The starting design is an 89-residue minibinder that rests its third and fourth helices, a loop and its C-terminus against a Dabb family protein from Kiritimatiellota.

Target sequence: MIKHIVIWTMKEEATLEQKTEMKNRLEALDGKVSELRKIEVGIDDDSGTISLTSEFDSIDDLNAYQEHPDHQAVVGLVRTLVCSRIACDYTA

Starting binder: SDSLYLYAFFLKNIDKEPEELAEIFSKEVVKKAGLPFVNSKREYERKMKYLIKRLKELIEEYRKRGLSEEGKEELFEKMEMMVYGMFLN

Here is the predicted structure of the unmutated complex.
Amino acid sequence: MIKHIVIWTMKEEATLEQKTEMKNRLEALDGKVSELRKIEVGIDDDSGTISLTSEFDSIDDLNAYQEHPDHQAVVGLVRTLVCSRIACDYTA
Amino acid sequence: SDSLYLYAFFLKNIDKEPEELAEIFSKEVVKKAGLPFVNSKREYERKMKYLIKRLKELIEEYRKRGLSEEGKEELFEKMEMMVYGMFLN
Repeated sequence: MIKHIVIWTMKEEATLEQKTEMKNRLEALDGKVSELRKIEVGIDDDSGTISLTSEFDSIDDLNAYQEHPDHQAVVGLVRTLVCSRIACDYTA
Repeated sequence: SDSLYLYAFFLKNIDKEPEELAEIFSKEVVKKAGLPFVNSKREYERKMKYLIKRLKELIEEYRKRGLSEEGKEELFEKMEMMVYGMFLN
């Protein structure tokens, strides 16, 4: 099992409403992208930093998720709101 | 704008071999995004290798149909979004 953990820092102008939309649209990929086993998105209560926790059966499934058209549509929003990204991919 | 620049870059290179176009376009999009979207060189290389393979296939599919002006625009948009999908999430 592959755990895919992402932390984004957000642009200063990103509002709580926009961050909440990003969270909701990412979590809505659950059930739309068959390779995606689990997803949870959190918004840091203090900084507004956004975290993603997700699970996949394999690296191949993670790659398929990342190129999936429904994921691409959400990334269109993500790219407008984020200023940095760090990720941790590990086998569990 | 960055979209106009990237489309001009795409058109300038549209006749290159599919694998070469996939590679140079992907690198240019990542560069223009202005963010380090990966933690390591190994992660970057893994993602780039997968992406180039998939983009090469997409380019070949569109060339098989014949590249109308609409086809070029559609191909460009799909290629750009595949690069963002691989590197932003």

The binder's loop around Phe37 and Asn39 follows the target strand bearing Arg85, while its two helices meet the helical stretch from target Asn63 to Arg79. Its last residue, Asn89, sits among target His4, Trp8, Tyr65 and His71. All structures and binding effects here are computed, not measured. Each variant is made from, and compared with, the incumbent, the best design so far.

## Variant 1: L88E

Binder Leu88, ending helix 4, lies against target Val75 and Arg79, and its backbone hydrogen-bonds to target Trp8. Carrying L88E, the binder is predicted to interact more weakly than the incumbent. No reliable pose emerges, but a carboxylate probably suits this largely nonpolar contact poorly.

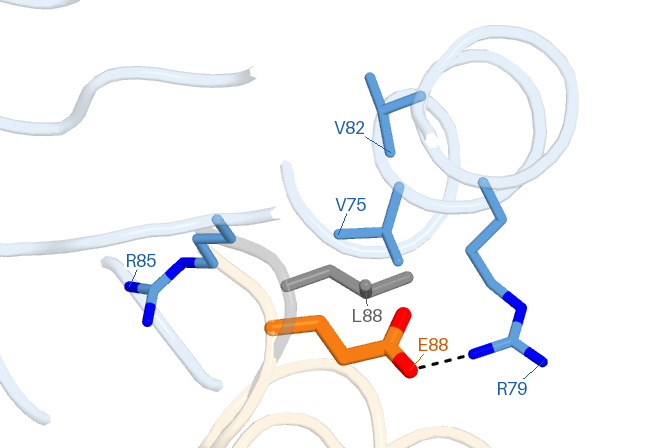
L88E beside target Val75, Arg79, Val82 and Arg85, with the old side chain gray, the new one orange and target residues blue. In every panel, a dashed line is a polar contact in that particular model; the discussion ignores those that don't recur across predictions.

## Variant 2: F37P

In the binder's loop, Phe37 leans on target Arg85 and hydrogen-bonds to it through the backbone. What F37P produces is essentially unaltered predicted binding, so the incumbent stays. Proline makes no lasting target contact, which suggests that the phenylalanine's contacts contribute little at this stage.

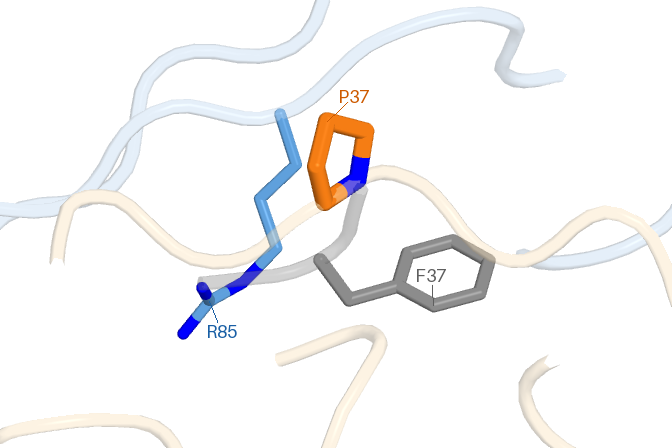
F37P beside target Arg85.

## Variant 3: M81K

Met81, on binder helix 4, rests against target Gln72. My expectation is that M81K strengthens binding, and it is carried forward. Lysine keeps that contact, while binder Met82 gains one with target Glu67 and binder Asn89 adds a hydrogen bond to target His4. A flexible chain with a charged tip may better suit this polar surface.

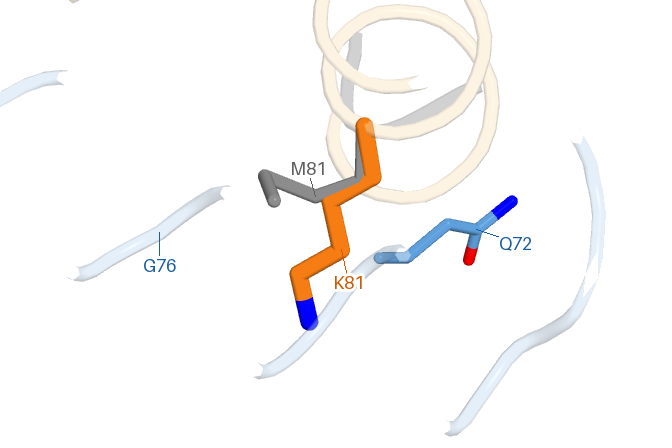
M81K near target Gln72 and Gly76.

## Variant 4: L88D

This substitution puts aspartate where binder Leu88 meets target Val75 and Arg79. With L88D, the modelled interaction is far weaker than the incumbent's, and the binder's placement is uncertain. Aspartate shares glutamate's charge and is shorter, so it presumably replaces even less of leucine's nonpolar surface.

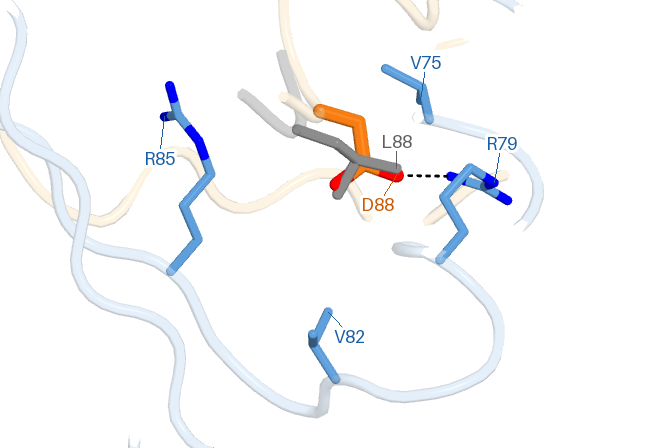
L88D near target Val75, Arg79, Val82 and Arg85.

## Variant 5: G85Y

Gly85, in binder helix 4, only grazes target Gln66, His71 and Val75. What G85Y produces is much weaker predicted binding, with no dependable pose. The likely reason is crowding: the helix seems to pass too close to the target to admit a ring.

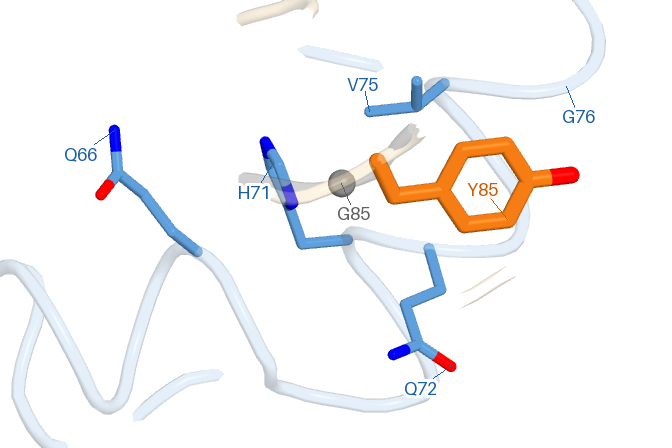
G85Y among target Gln66, His71, Gln72, Val75 and Gly76.

## Variant 6: Y50F

Tyr50, on binder helix 3, lies against target Asn63 and hydrogen-bonds to target Glu67. I expect Y50F to weaken binding greatly. The complex cannot be modelled with confidence, but since only the hydroxyl is removed, its bond to the carboxylate looks important.

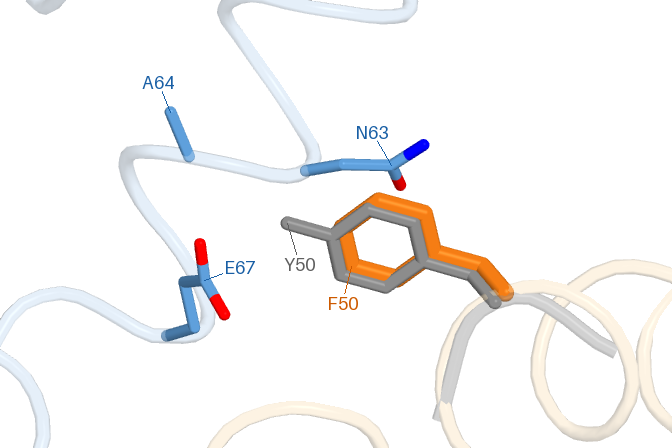
Y50F beside target Asn63, Ala64 and Glu67.

## Variant 7: K81W

Here tryptophan replaces binder Lys81, which contacts target Gln72. Carrying K81W, the binder is predicted to hold the target far more weakly, and it finds no well-defined position. Methionine and lysine are both slender and flexible, so a rigid indole may simply not fit.

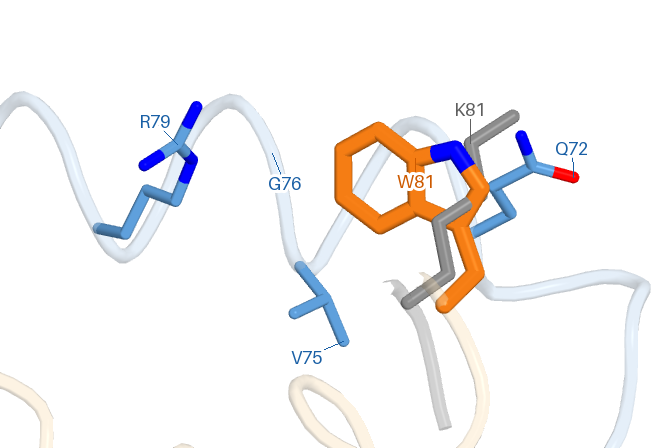
K81W near target Gln72, Val75, Gly76 and Arg79.

## Variant 8: G34L

Gly34, in binder helix 2, has no persistent contact with the target. What G34L gives is tighter computed binding, making this the incumbent. Leucine also stays off the target, but binder Pro36 gains a backbone-to-backbone hydrogen bond with target Arg85. Binder Phe37 loses its own bond to that arginine and meets target Val82, while binder Met82 eases off target Glu67. The benefit is probably indirect, through a repositioned loop.

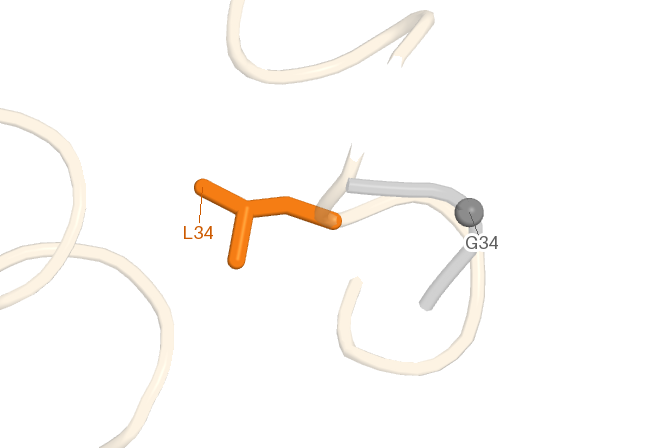
G34L, with the old binder laid onto the new pose and no target residue near enough to draw.

## Variant 9: P36M and M82S

Binder Pro36 rests on target Ser84 and bonds to the Arg85 backbone beside it, while binder Met82 just brushes target Glu67 and Gln72. My expectation is that P36M with M82S weakens binding sharply. The new serine hydrogen-bonds to target Gln72, but binder Lys81 loses its contact there, and the new methionine only skims the target strand. The lost backbone bond may matter, though neither substitution can be blamed alone.

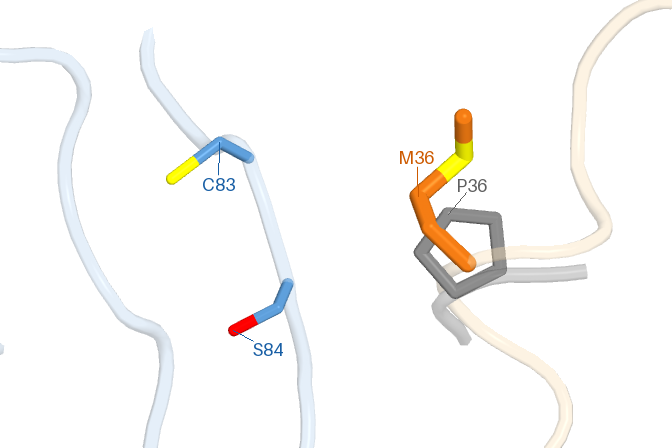
P36M beside target Cys83 and Ser84.

## Variant 10: R46Y

Arg46, on binder helix 3, forms a salt bridge with target Asp89. With R46Y, the computed interaction is weaker than the incumbent's. Tyrosine settles against target Ile59 and Asn63, and binder Phe37 regains its backbone bond to target Arg85. Those gains apparently fail to offset placing a neutral ring where a flexible cation faced an acidic residue.

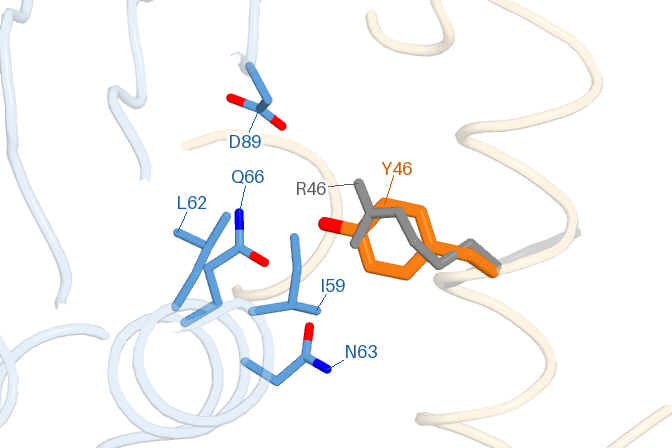
R46Y among target Ile59, Leu62, Asn63, Gln66 and Asp89.

## Variant 11: M48V and M82Y

Binder Met48, in helix 3, makes no regular target contact, and binder Met82, in helix 4, scarcely reaches target Glu67 and Gln72. What M48V and M82Y produce together is tighter predicted binding, and both are kept. The tyrosine lies against target Glu67, while the valine stays off the interface. The ring's added surface could explain the gain, but so could an effect of valine within the binder.

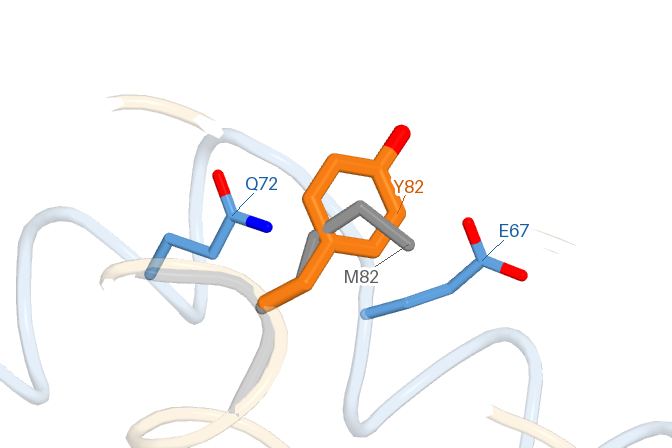
M82Y beside target Glu67 and Gln72.

## Variant 12: R46W

In this incumbent, binder Arg46 hydrogen-bonds to target Asn63. I expect R46W to weaken binding severely. There is no trustworthy pose to inspect, but as with tyrosine, aromatic bulk, lost positive charge or both may be responsible.

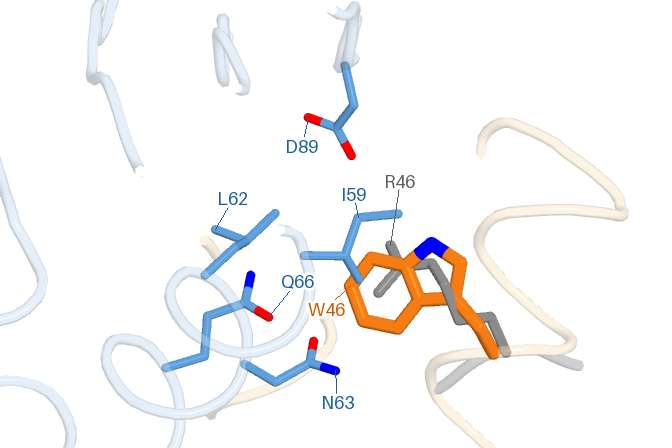
R46W among target Ile59, Leu62, Asn63, Gln66 and Asp89.

## Variant 13: Y50L

Binder Tyr50 now lies across target Asn63 and Glu67, still hydrogen-bonding to the latter. Carrying Y50L, the binder forms a far weaker modelled interaction. Leucine keeps only the asparagine contact, and binder Lys81 slips off target Gln72. Together with Y50F, this suggests that hydrophobic packing cannot stand in for the hydroxyl.

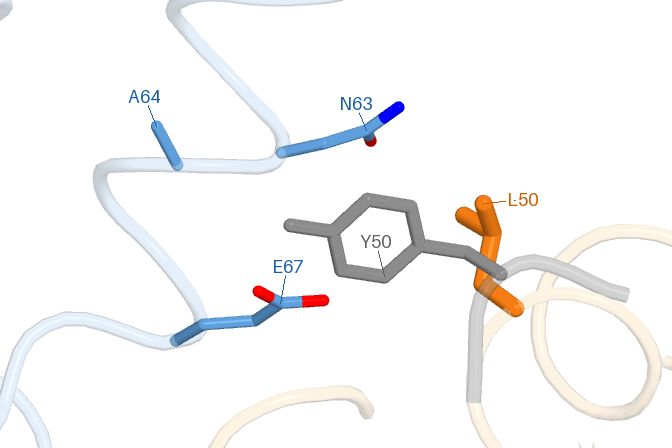
Y50L beside target Asn63, Ala64 and Glu67.

## Variant 14: M86Q

Met86, on binder helix 4, sits against target Gln66. What M86Q yields is weaker predicted binding. Glutamine keeps the contact and adds a hydrogen bond, but binder Tyr50 no longer packs against target Glu67. The new bond may not repay that disturbance and the cost of stripping water from an amide.

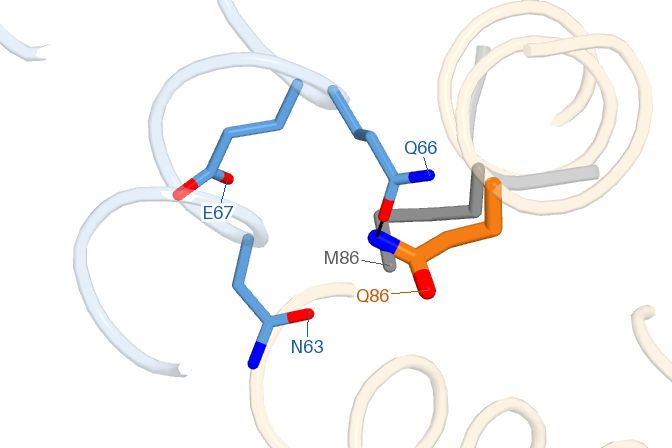
M86Q near target Asn63, Gln66 and Glu67.

## Variant 15: P36K

Lysine replaces binder Pro36, which touches target Ser84 and pairs with the backbone of target Arg85. My expectation is that P36K weakens binding. The serine contact survives but the backbone bond does not, perhaps because proline's rigidity holds the loop in the shape that bond needs.

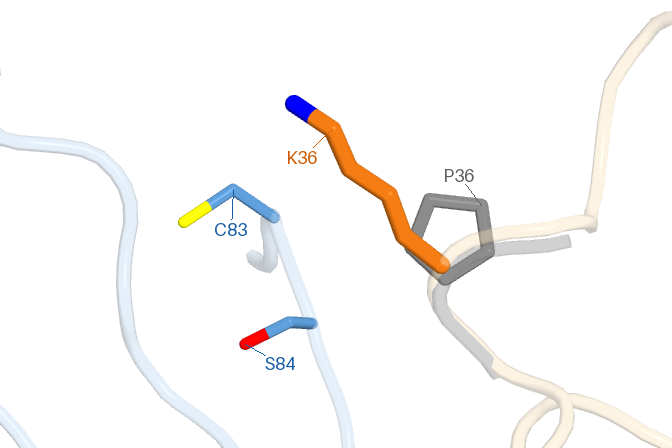
P36K beside target Cys83 and Ser84.

## Variant 16: R46K

This substitution exchanges binder Arg46, hydrogen-bonded to target Asn63, for lysine. With R46K, the predicted interaction is stronger, and the variant becomes the incumbent. Lysine holds no consistent target contact, so contacts do not explain the gain. It may keep a useful positive charge near target Asp89 with less bulk.

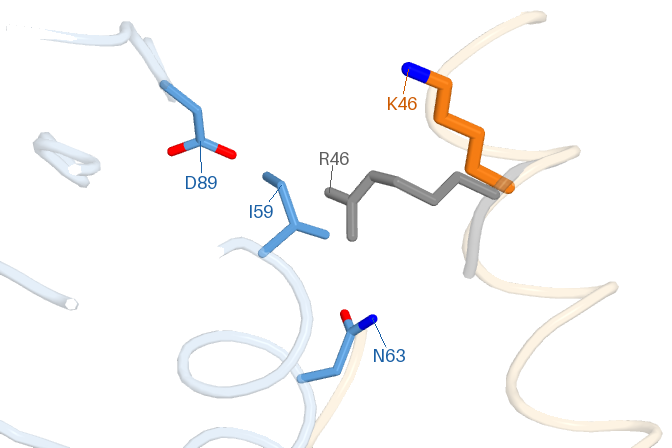
R46K near target Ile59, Asn63 and Asp89.

## Variant 17: P36R

Binder Pro36 still lies on target Ser84, with its backbone bond to target Arg85 intact. What P36R produces is weaker computed binding. Arginine instead leans on target Cys83 and hydrogen-bonds to its backbone, seemingly a poor exchange for proline's main-chain pairing.

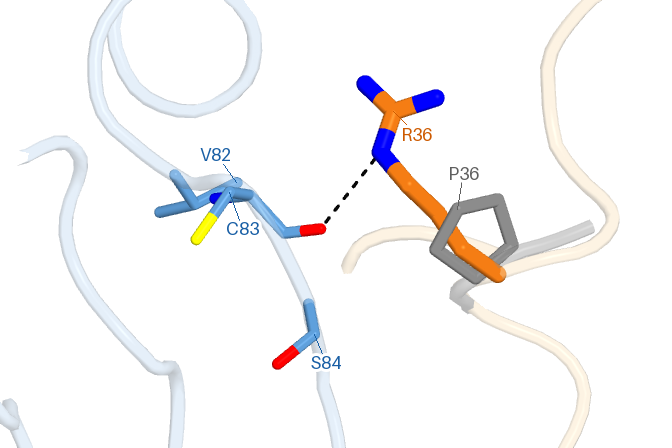
P36R beside target Val82, Cys83 and Ser84.

## Variant 18: P36D and K47Y

Binder Pro36 engages target Ser84 and Arg85, while Lys47, on binder helix 3, puts a like charge near that arginine. I expect P36D with K47Y to weaken binding greatly. No convincing pose results. Losing proline again is a plausible cause, but the tyrosine's effect cannot be separated from it.

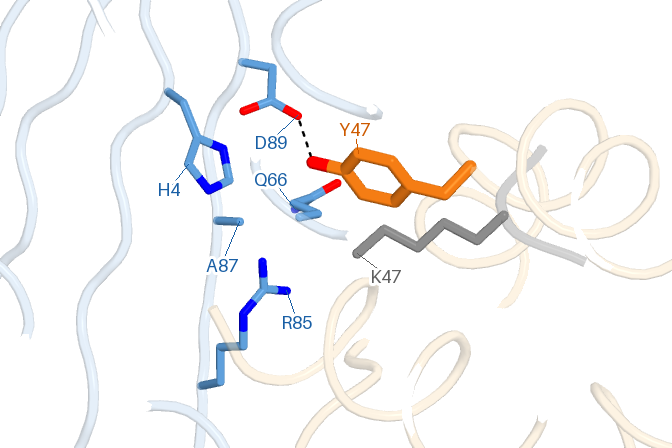
K47Y among target His4, Gln66, Arg85, Ala87 and Asp89.

## The final design and what the target wants

The best design is variant 16, which carries G34L, R46K, M48V, M81K and M82Y and is predicted to bind far better than the start, with a confidently modelled interface.

Final binder: SDSLYLYAFFLKNIDKEPEELAEIFSKEVVKKALLPFVNSKREYEKKVKYLIKRLKELIEEYRKRGLSEEGKEELFEKMEKYVYGMFLN

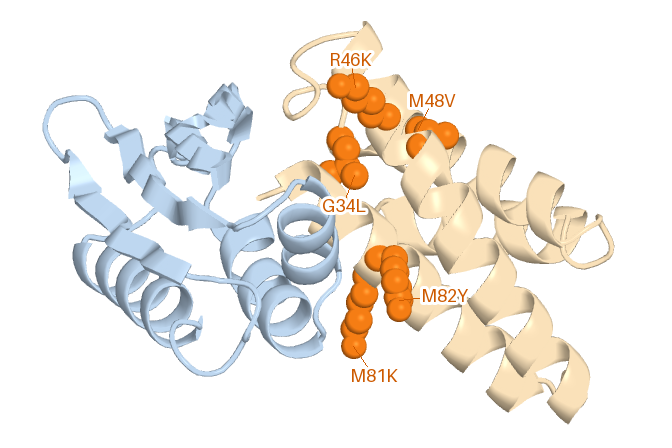
The whole final complex, with the target pale blue, the binder pale orange and side chains that differ from the start as orange spheres.

Against the target's helical surface, the predictions favor a binder with tyrosine at 50 to hydrogen-bond with target Glu67, nonpolar leucine at 88 against target Val75 and Arg79, and glycine at 85 where space appears tight. They prefer methionine to glutamine at 86 and flexible lysine at 81. Tyrosine at 82 is supported only together with valine at 48.

Along the target strand, they favor proline at binder position 36, paired with the backbone of target Arg85 and apparently helped by leucine at 34. Binder Asn39 and Asn89 supply further hydrogen bonds, and binder Glu43 and Arg54 form salt bridges with target Arg85 and Glu67 respectively, though none of these binder positions is varied. At binder position 46, lysine fares best.

The predictions disfavor acidic residues at binder position 88, large rings at 46, 81 and 85, and loss of either the hydroxyl at 50 or the proline at 36.